User: How does this 68-residue minibinder sit on 6,7-dimethyl-8-ribityllumazine synthase from Euphyllophyta?

Target: MAAPPATSPAAAGSPCARLPSAPLRRSPAAVSFPSRPGPAALAALAGPSRRLDVAAAAGHQKLMGSLTSNEGLRFGVVVARFNEVVTNLLLQGALETFERYSVKAENITVVSVPGSFEVPITAQKLGKSGKFDAILCIGAVIRGDTTHYDAVANSAASGVLNAGLSAGIPCVFGVLTCEDMDQALNRAGGKAGNKGAEAALTAIEMASLFRHHLG

Starting binder: SDEAIARIERYMSNFLRNYKVKSEAELYEDEDGDKYYVTFKFNGKIYEFTFDKDGKIRSAEIEDADDN

In silico complex, binder last:
Amino acid sequence: MAAPPATSPAAAGSPCARLPSAPLRRSPAAVSFPSRPGPAALAALAGPSRRLDVAAAAGHQKLMGSLTSNEGLRFGVVVARFNEVVTNLLLQGALETFERYSVKAENITVVSVPGSFEVPITAQKLGKSGKFDAILCIGAVIRGDTTHYDAVANSAASGVLNAGLSAGIPCVFGVLTCEDMDQALNRAGGKAGNKGAEAALTAIEMASLFRHHLG
Amino acid sequence: SDEAIARIERYMSNFLRNYKVKSEAELYEDEDGDKYYVTFKFNGKIYEFTFDKDGKIRSAEIEDADDN
């Protein structure tokens, strides 16, 4: 079978034809997620259980969150629907990362909002609720999609910062600010990794840092 | 399943329309029935979106069409 044509639109409601002999795609995207060692390897890398060794070596105290010492940590996730293909990919990366580090689904609450401008106020409300150890903020602002790109991007960034400061818990900025759709897709699980997955790692580490060391 | 395909078609049709993709897109089901793919060519690149059996998006990949 020839390579499948990349240009045939799916007719609305038509069943797809199975392509039994020449799947166009292997799963390179499945391996494009940032690869981290498994939980046992991460525990061997992880810091807080080794704090005394670090302090002895460096002559100062170093405090660091752990990706694996996360039992009972609760996460709120605010996800914008504007640019939903990108934000759903970011969310998927974040949820898979939480699962990989054994964060239970019952400890994750996802709140959907219209756009990145609505993300900070929602994060602040969740942060002040006392129900969460960190808030992960997911959105996508693409310059070509909005005439107010700088205003929305800056408002989302400063708003998430202020939400975390006001609530006293980590609010992690997982909002993509990109020049075009290709850049956004590449950072949402493409060749440049998944920003949502990276933000989830940050959320776990920061929640752990606060829970175990900073109070 | 027909429900998953319908979800994928609505989801991707909105995306393709919003970003003014004029080329044809094609939906495939893998041999195992575990995944769906939507592929299209746009601006000299090949896009591939992968969905699970329930029609939820899992990944996106972009390759140069000329393999440059």

Model: The binder's first helix lays Tyr11, Phe15 and Tyr19 around target Val85 and Met181. Its third and fourth strands bring Tyr47, Phe49 and Ile62 against target Leu185, while binder Ile57 and Arg58 meet the target helix spanning Asn88 to Glu96. All structures and outcomes here are computed predictions, not laboratory measurements.

User: Take Y19K, A25S and E31Y. Tyr19 hydrogen-bonds to target Asn83 and Asp145 and rests on Met181; the other two, in loops, make little or no contact. Good idea or bad idea for binding?

Model: Bad idea; predicted binding drops, and no reliable pose emerges. Losing the ring may matter, but this trial cannot separate the mutations.

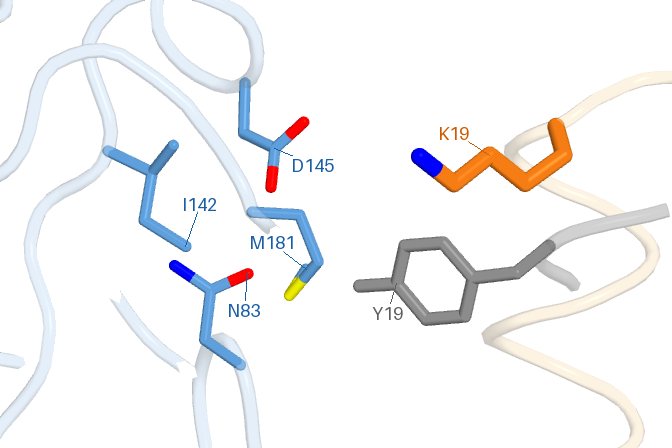
Y19K, with the old side chain gray, the new one orange, and target Asn83, Ile142, Asp145 and Met181 blue. Dashes in these pictures mark polar contacts in a single prediction; the text follows the consensus of the predictions, so the two can differ.

User: Tighter or looser after R58Y and E61V on the fourth strand? Arg58 hydrogen-bonds to target Gln92 and pairs with Glu96; Glu61 grazes target Arg25.

Model: Looser, by prediction, with the pose uncertain. Tyrosine cannot form arginine's salt bridge, though E61V may contribute too.

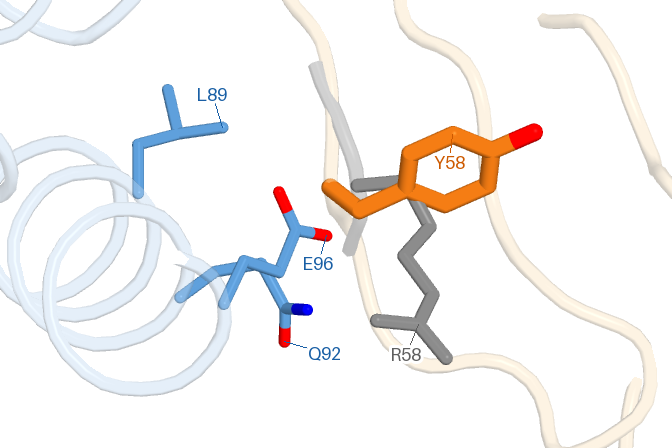
R58Y overlaid on the baseline pose, near target Gln92 and Glu96.

User: Would E26K, T39F and I62W help or hurt? Of these strand residues, only Ile62 makes steady contact, against target Asp182 and Leu185.

Model: They are predicted to hurt badly, leaving no dependable pose. Tryptophan might be too bulky there, but its effect isn't isolated.

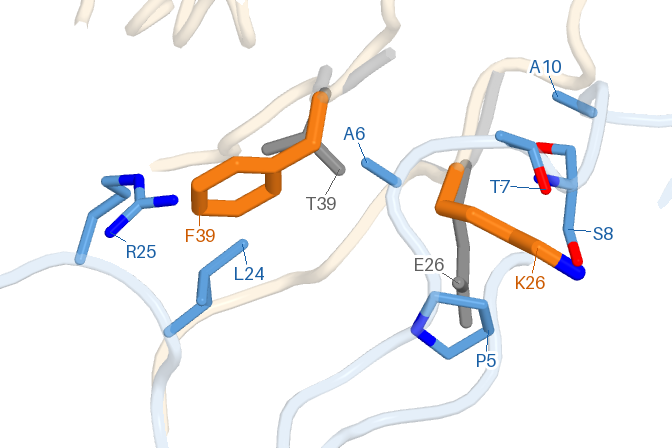
E26K and T39F overlaid on the baseline pose, near target Thr7, Leu24 and Arg25.

User: Is I62Y alone, at that same contact, a good idea?

Model: No, modelled binding drops. The pose is unresolved, but a large ring plausibly fits beside target Leu185 less well than isoleucine does.

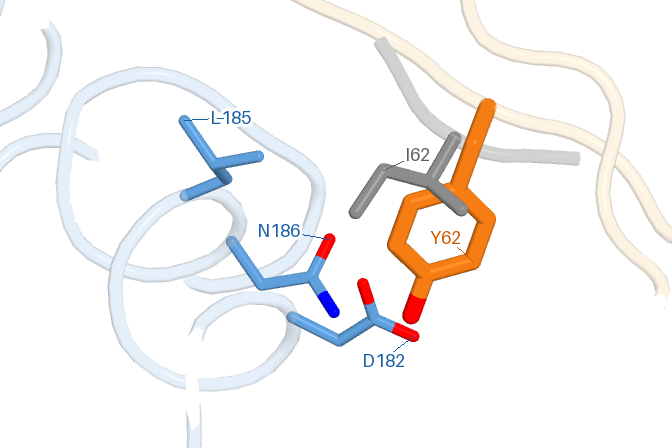
I62Y overlaid on the baseline pose, near target Asp182, Leu185 and Asn186.

User: Binder Glu24 sits in a loop without lasting target contact. Tighter or looser after E24K?

Model: Neither, really, in the prediction. The pose is different, but lysine finds no steady partner either, which may explain the tolerance.

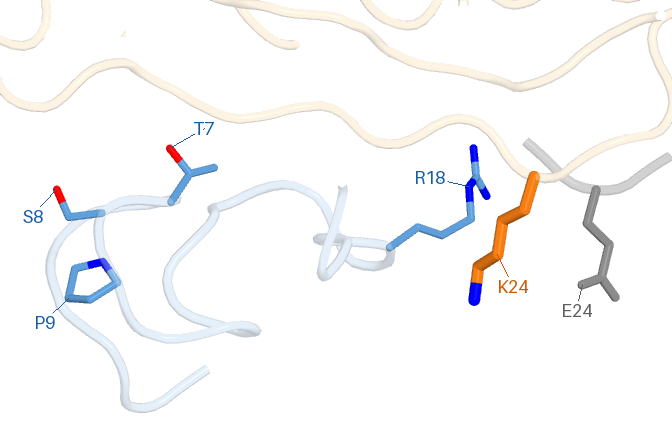
E24K near target Thr7, Ser8, Pro9 and Arg18.

User: Would R58K help or hurt, given arginine's links to target Gln92 and Glu96?

Model: Neither; computed binding is about level. In a shifted pose, lysine loses the hydrogen bond but still lies against Gln92 and pairs with Glu96. Positive charge on a long side chain seems sufficient.

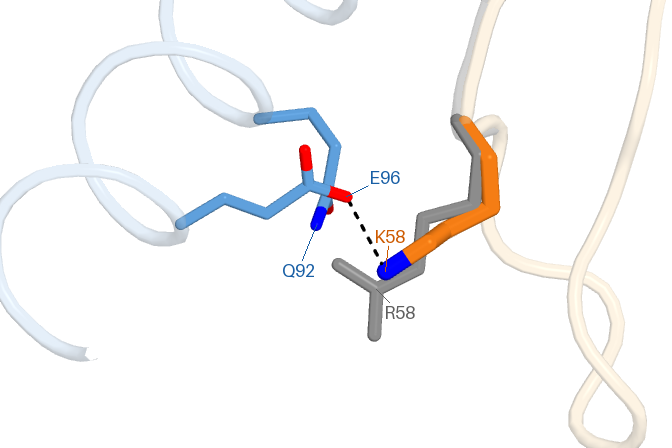
R58K beside target Gln92 and Glu96.

User: Binder Tyr47 hydrogen-bonds to target Asp182 and leans on it and Leu185. Y47W: good idea or bad?

Model: Bad; expected affinity falls, with no trustworthy pose. Tryptophan is larger and lacks the hydroxyl, and either could matter. The starting design remains the baseline.

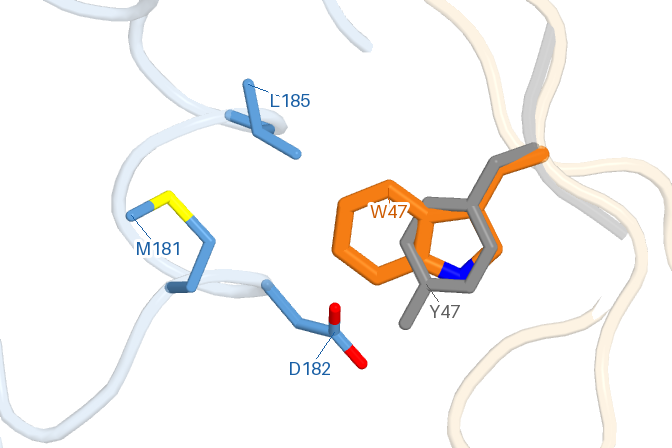
Y47W overlaid on the baseline pose, near target Met181, Asp182 and Leu185.

User: Binder Tyr11 covers target Glu84 and Val85, hydrogen-bonding to Asn88 and the Glu84 backbone. Tighter or looser after Y11L?

Model: Tighter, the prediction says, so Y11L joins the baseline. The pose shifts, and leucine keeps the packing without either hydrogen bond. Such bonds compete with water, so a compact nonpolar fit may be worth more here.

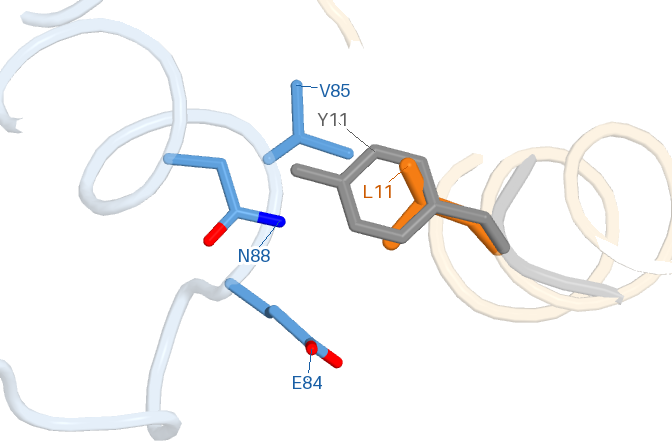
Y11L beside target Glu84, Val85 and Asn88.

User: Would E29D help or hurt? Glu29, on the first strand, has no regular target partner.

Model: Neither, really, as modelled, and it isn't kept. The pose moves, but aspartate preserves the charge and likewise stays unengaged.

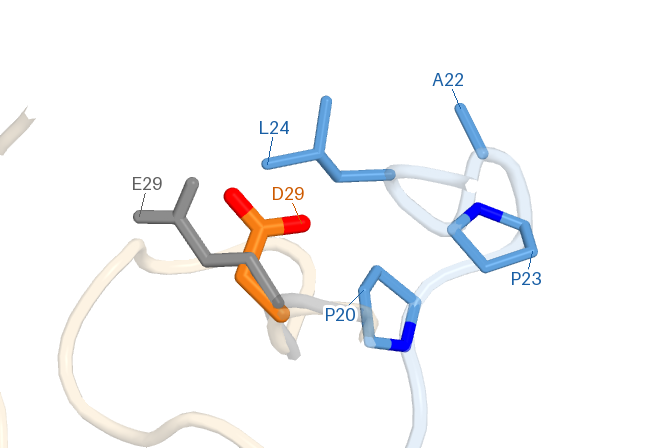
E29D near target Pro20, Ala22, Pro23 and Leu24.

User: Are E3P, K45R and F49L a good idea? Glu3 lacks steady contact, Lys45 pairs with target Asp182, and Phe49 presses on target Val85 and Leu185.

Model: No, predicted binding drops sharply. Arg45 keeps the salt bridge, but Leu49 only brushes target Val85, and binder Ile62 leaves target Asp182 as the pose shifts. Leucine may underfill the ring's space, though proline could also disturb the first helix.

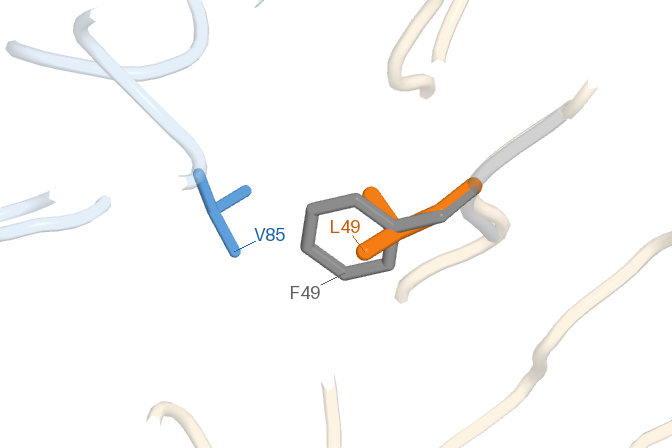
F49L beside target Val85.

User: Tighter or looser after I62R, replacing the isoleucine against target Asp182 and Leu185?

Model: Looser, as computed. Arginine gains a salt bridge to target Asp182 and a hydrogen bond to Asn186, and the shifted pose adds contacts for binder Lys45 and Arg58. Yet position 62 no longer touches target Leu185, a nonpolar contact that apparently outweighs those gains.

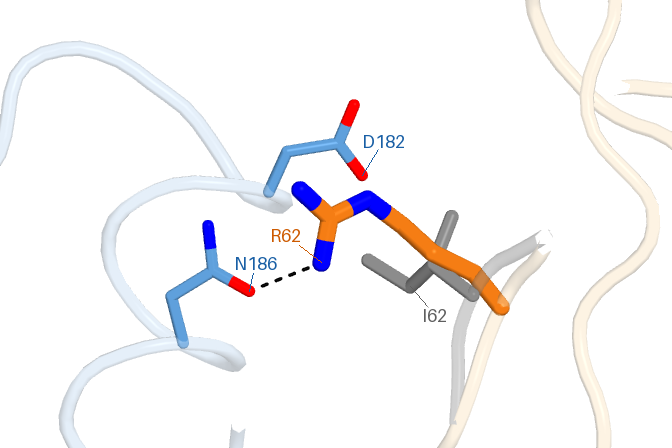
I62R beside target Asp182 and Asn186.

User: Would Y19F with A60V help or hurt? Tyr19 touches target Asn83, Asp145 and Met181; Ala60, on the fourth strand, only skims target Leu89, Leu185, Gly189 and Gly190.

Model: Help, by prediction, and both enter the baseline. Phe19 gives up the hydrogen bonds and sits against target Ile142 and Met181, while Val60 reaches target Leu89. As the pose shifts, binder Lys45 replaces Tyr47 and Ile62 in packing against target Asp182. Better nonpolar fit at either mutated site could explain the gain.

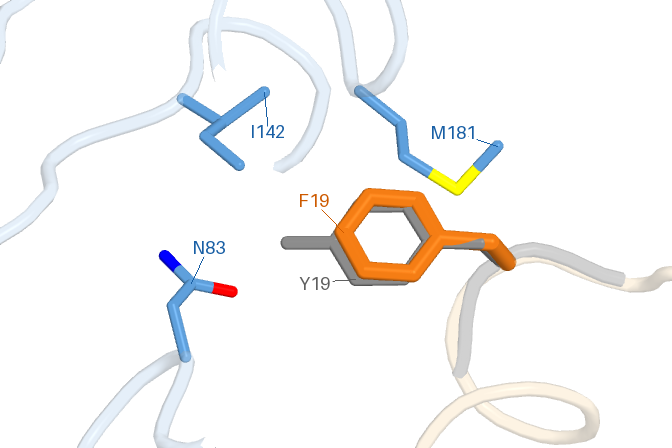
Y19F beside target Asn83, Ile142 and Met181.

User: F19P and Y47I: good idea or bad? Both old rings touch target Met181; Phe19 also meets target Ile142, and Tyr47 meets target Leu185 and Asp182.

Model: Bad; expected binding falls steeply, and the binder cannot be placed reliably. Two rings and a hydrogen-bonding hydroxyl disappear together, and proline may distort the helix.

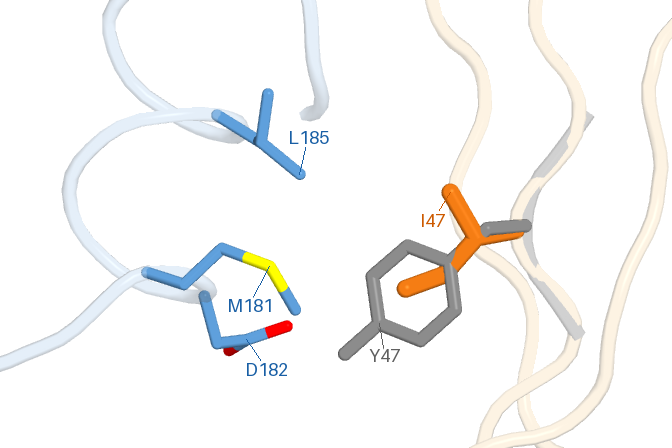
Y47I overlaid on the baseline pose, near target Met181, Asp182 and Leu185.

User: Tighter or looser after L11Y, F19R and K20G? Leu11 rests on target Glu84 and Val85, Phe19 on target Ile142 and Met181, and loop residue Lys20 has no steady partner.

Model: Much looser in the prediction. Tyr11 regains its bond to target Asn88, and Arg19 pairs with target Asp145 while touching Met181, but binder Phe42 loses Met181 in the shifted pose. Polar contacts again seem a poor trade for nonpolar ones, although glycine's flexibility could contribute.

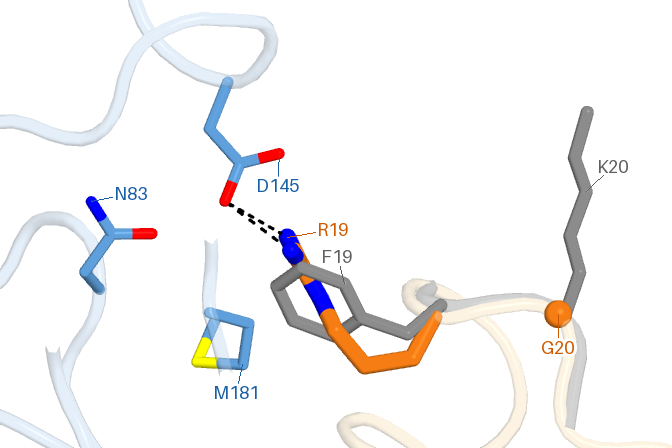
F19R and K20G with target Asn83, Asp145 and Met181.

User: Would N18Q, T39V and F42K help or hurt? Asn18 in the first helix and Thr39 on the second strand lack steady contacts; Phe42, on that strand, touches target Met181.

Model: They are predicted to help, and all three join the baseline. Gln18 hydrogen-bonds to target Asn83 and lies against Met181, while Val39 and Lys42 make no lasting contact. The pose shifts, with binder Phe19 leaving target Ile142 and binder Lys45 no longer packing against target Asp182. Glutamine's longer reach is a plausible cause, but this trial doesn't isolate it.

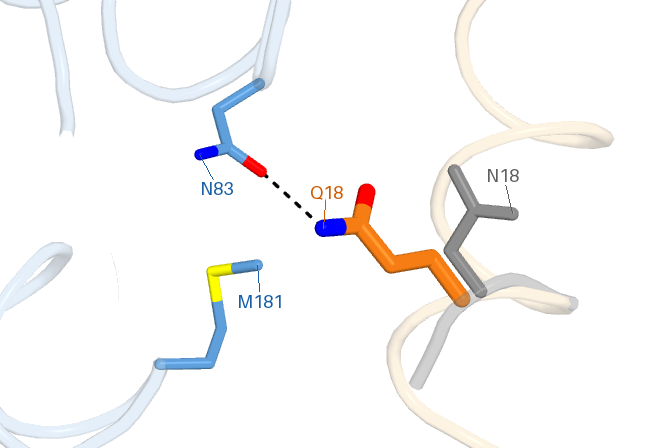
N18Q beside target Asn83 and Met181.

User: Binder Glu9, in the first helix, has no stable target contact. E9Q: good idea or bad?

Model: Neither, really. Predicted binding holds steady, so the baseline stays. Despite a pose shift, glutamine finds no partner either, probably why little changes.

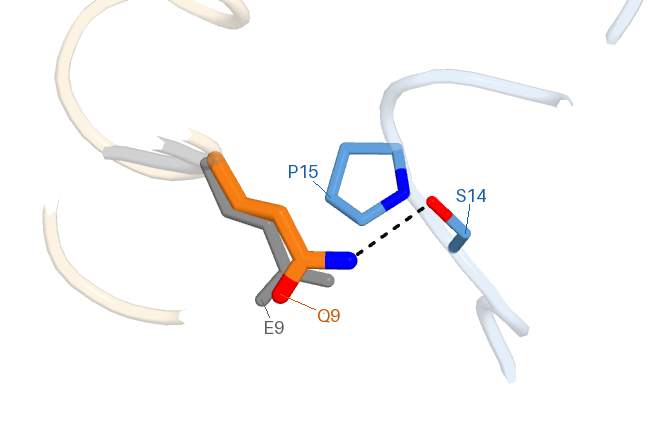
E9Q near target Ser14 and Pro15.

User: Which design comes out best overall?

Model: The one carrying Y11L, N18Q, Y19F, T39V, F42K and A60V. Its predicted binding is far better than the start's, and its interface is modelled with confidence.

Final binder: SDEAIARIERLMSNFLRQFKVKSEAELYEDEDGDKYYVVFKKNGKIYEFTFDKDGKIRSVEIEDADDN

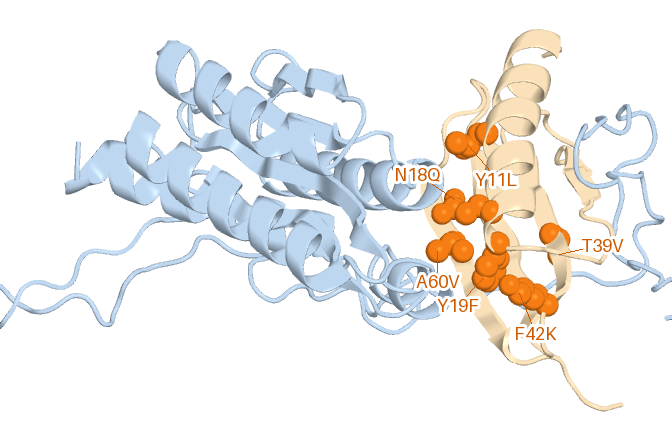
The final complex, with the target pale blue, the binder pale orange and the mutated side chains as orange spheres.

User: What does this target want from a binder?

Model: The predictions favor nonpolar cover over target Val85, Leu89, Met181 and Leu185. On the binder, that means aromatic rings at 15, 19 and 49 and aliphatic side chains at 11, 57, 60 and 62, though 15 and 57 are never varied and 19, 49 and 60 change only alongside other positions.

Around that patch, they favor binder Tyr47 for target Asp182, arginine or lysine at 58 for target Glu96, and possibly glutamine at 18 for target Asn83. They argue against bulky rings or arginine at 62, tryptophan at 47 and, less certainly, positive charge at 19 or proline in the first helix. Added polar contacts appear not to repay lost nonpolar packing.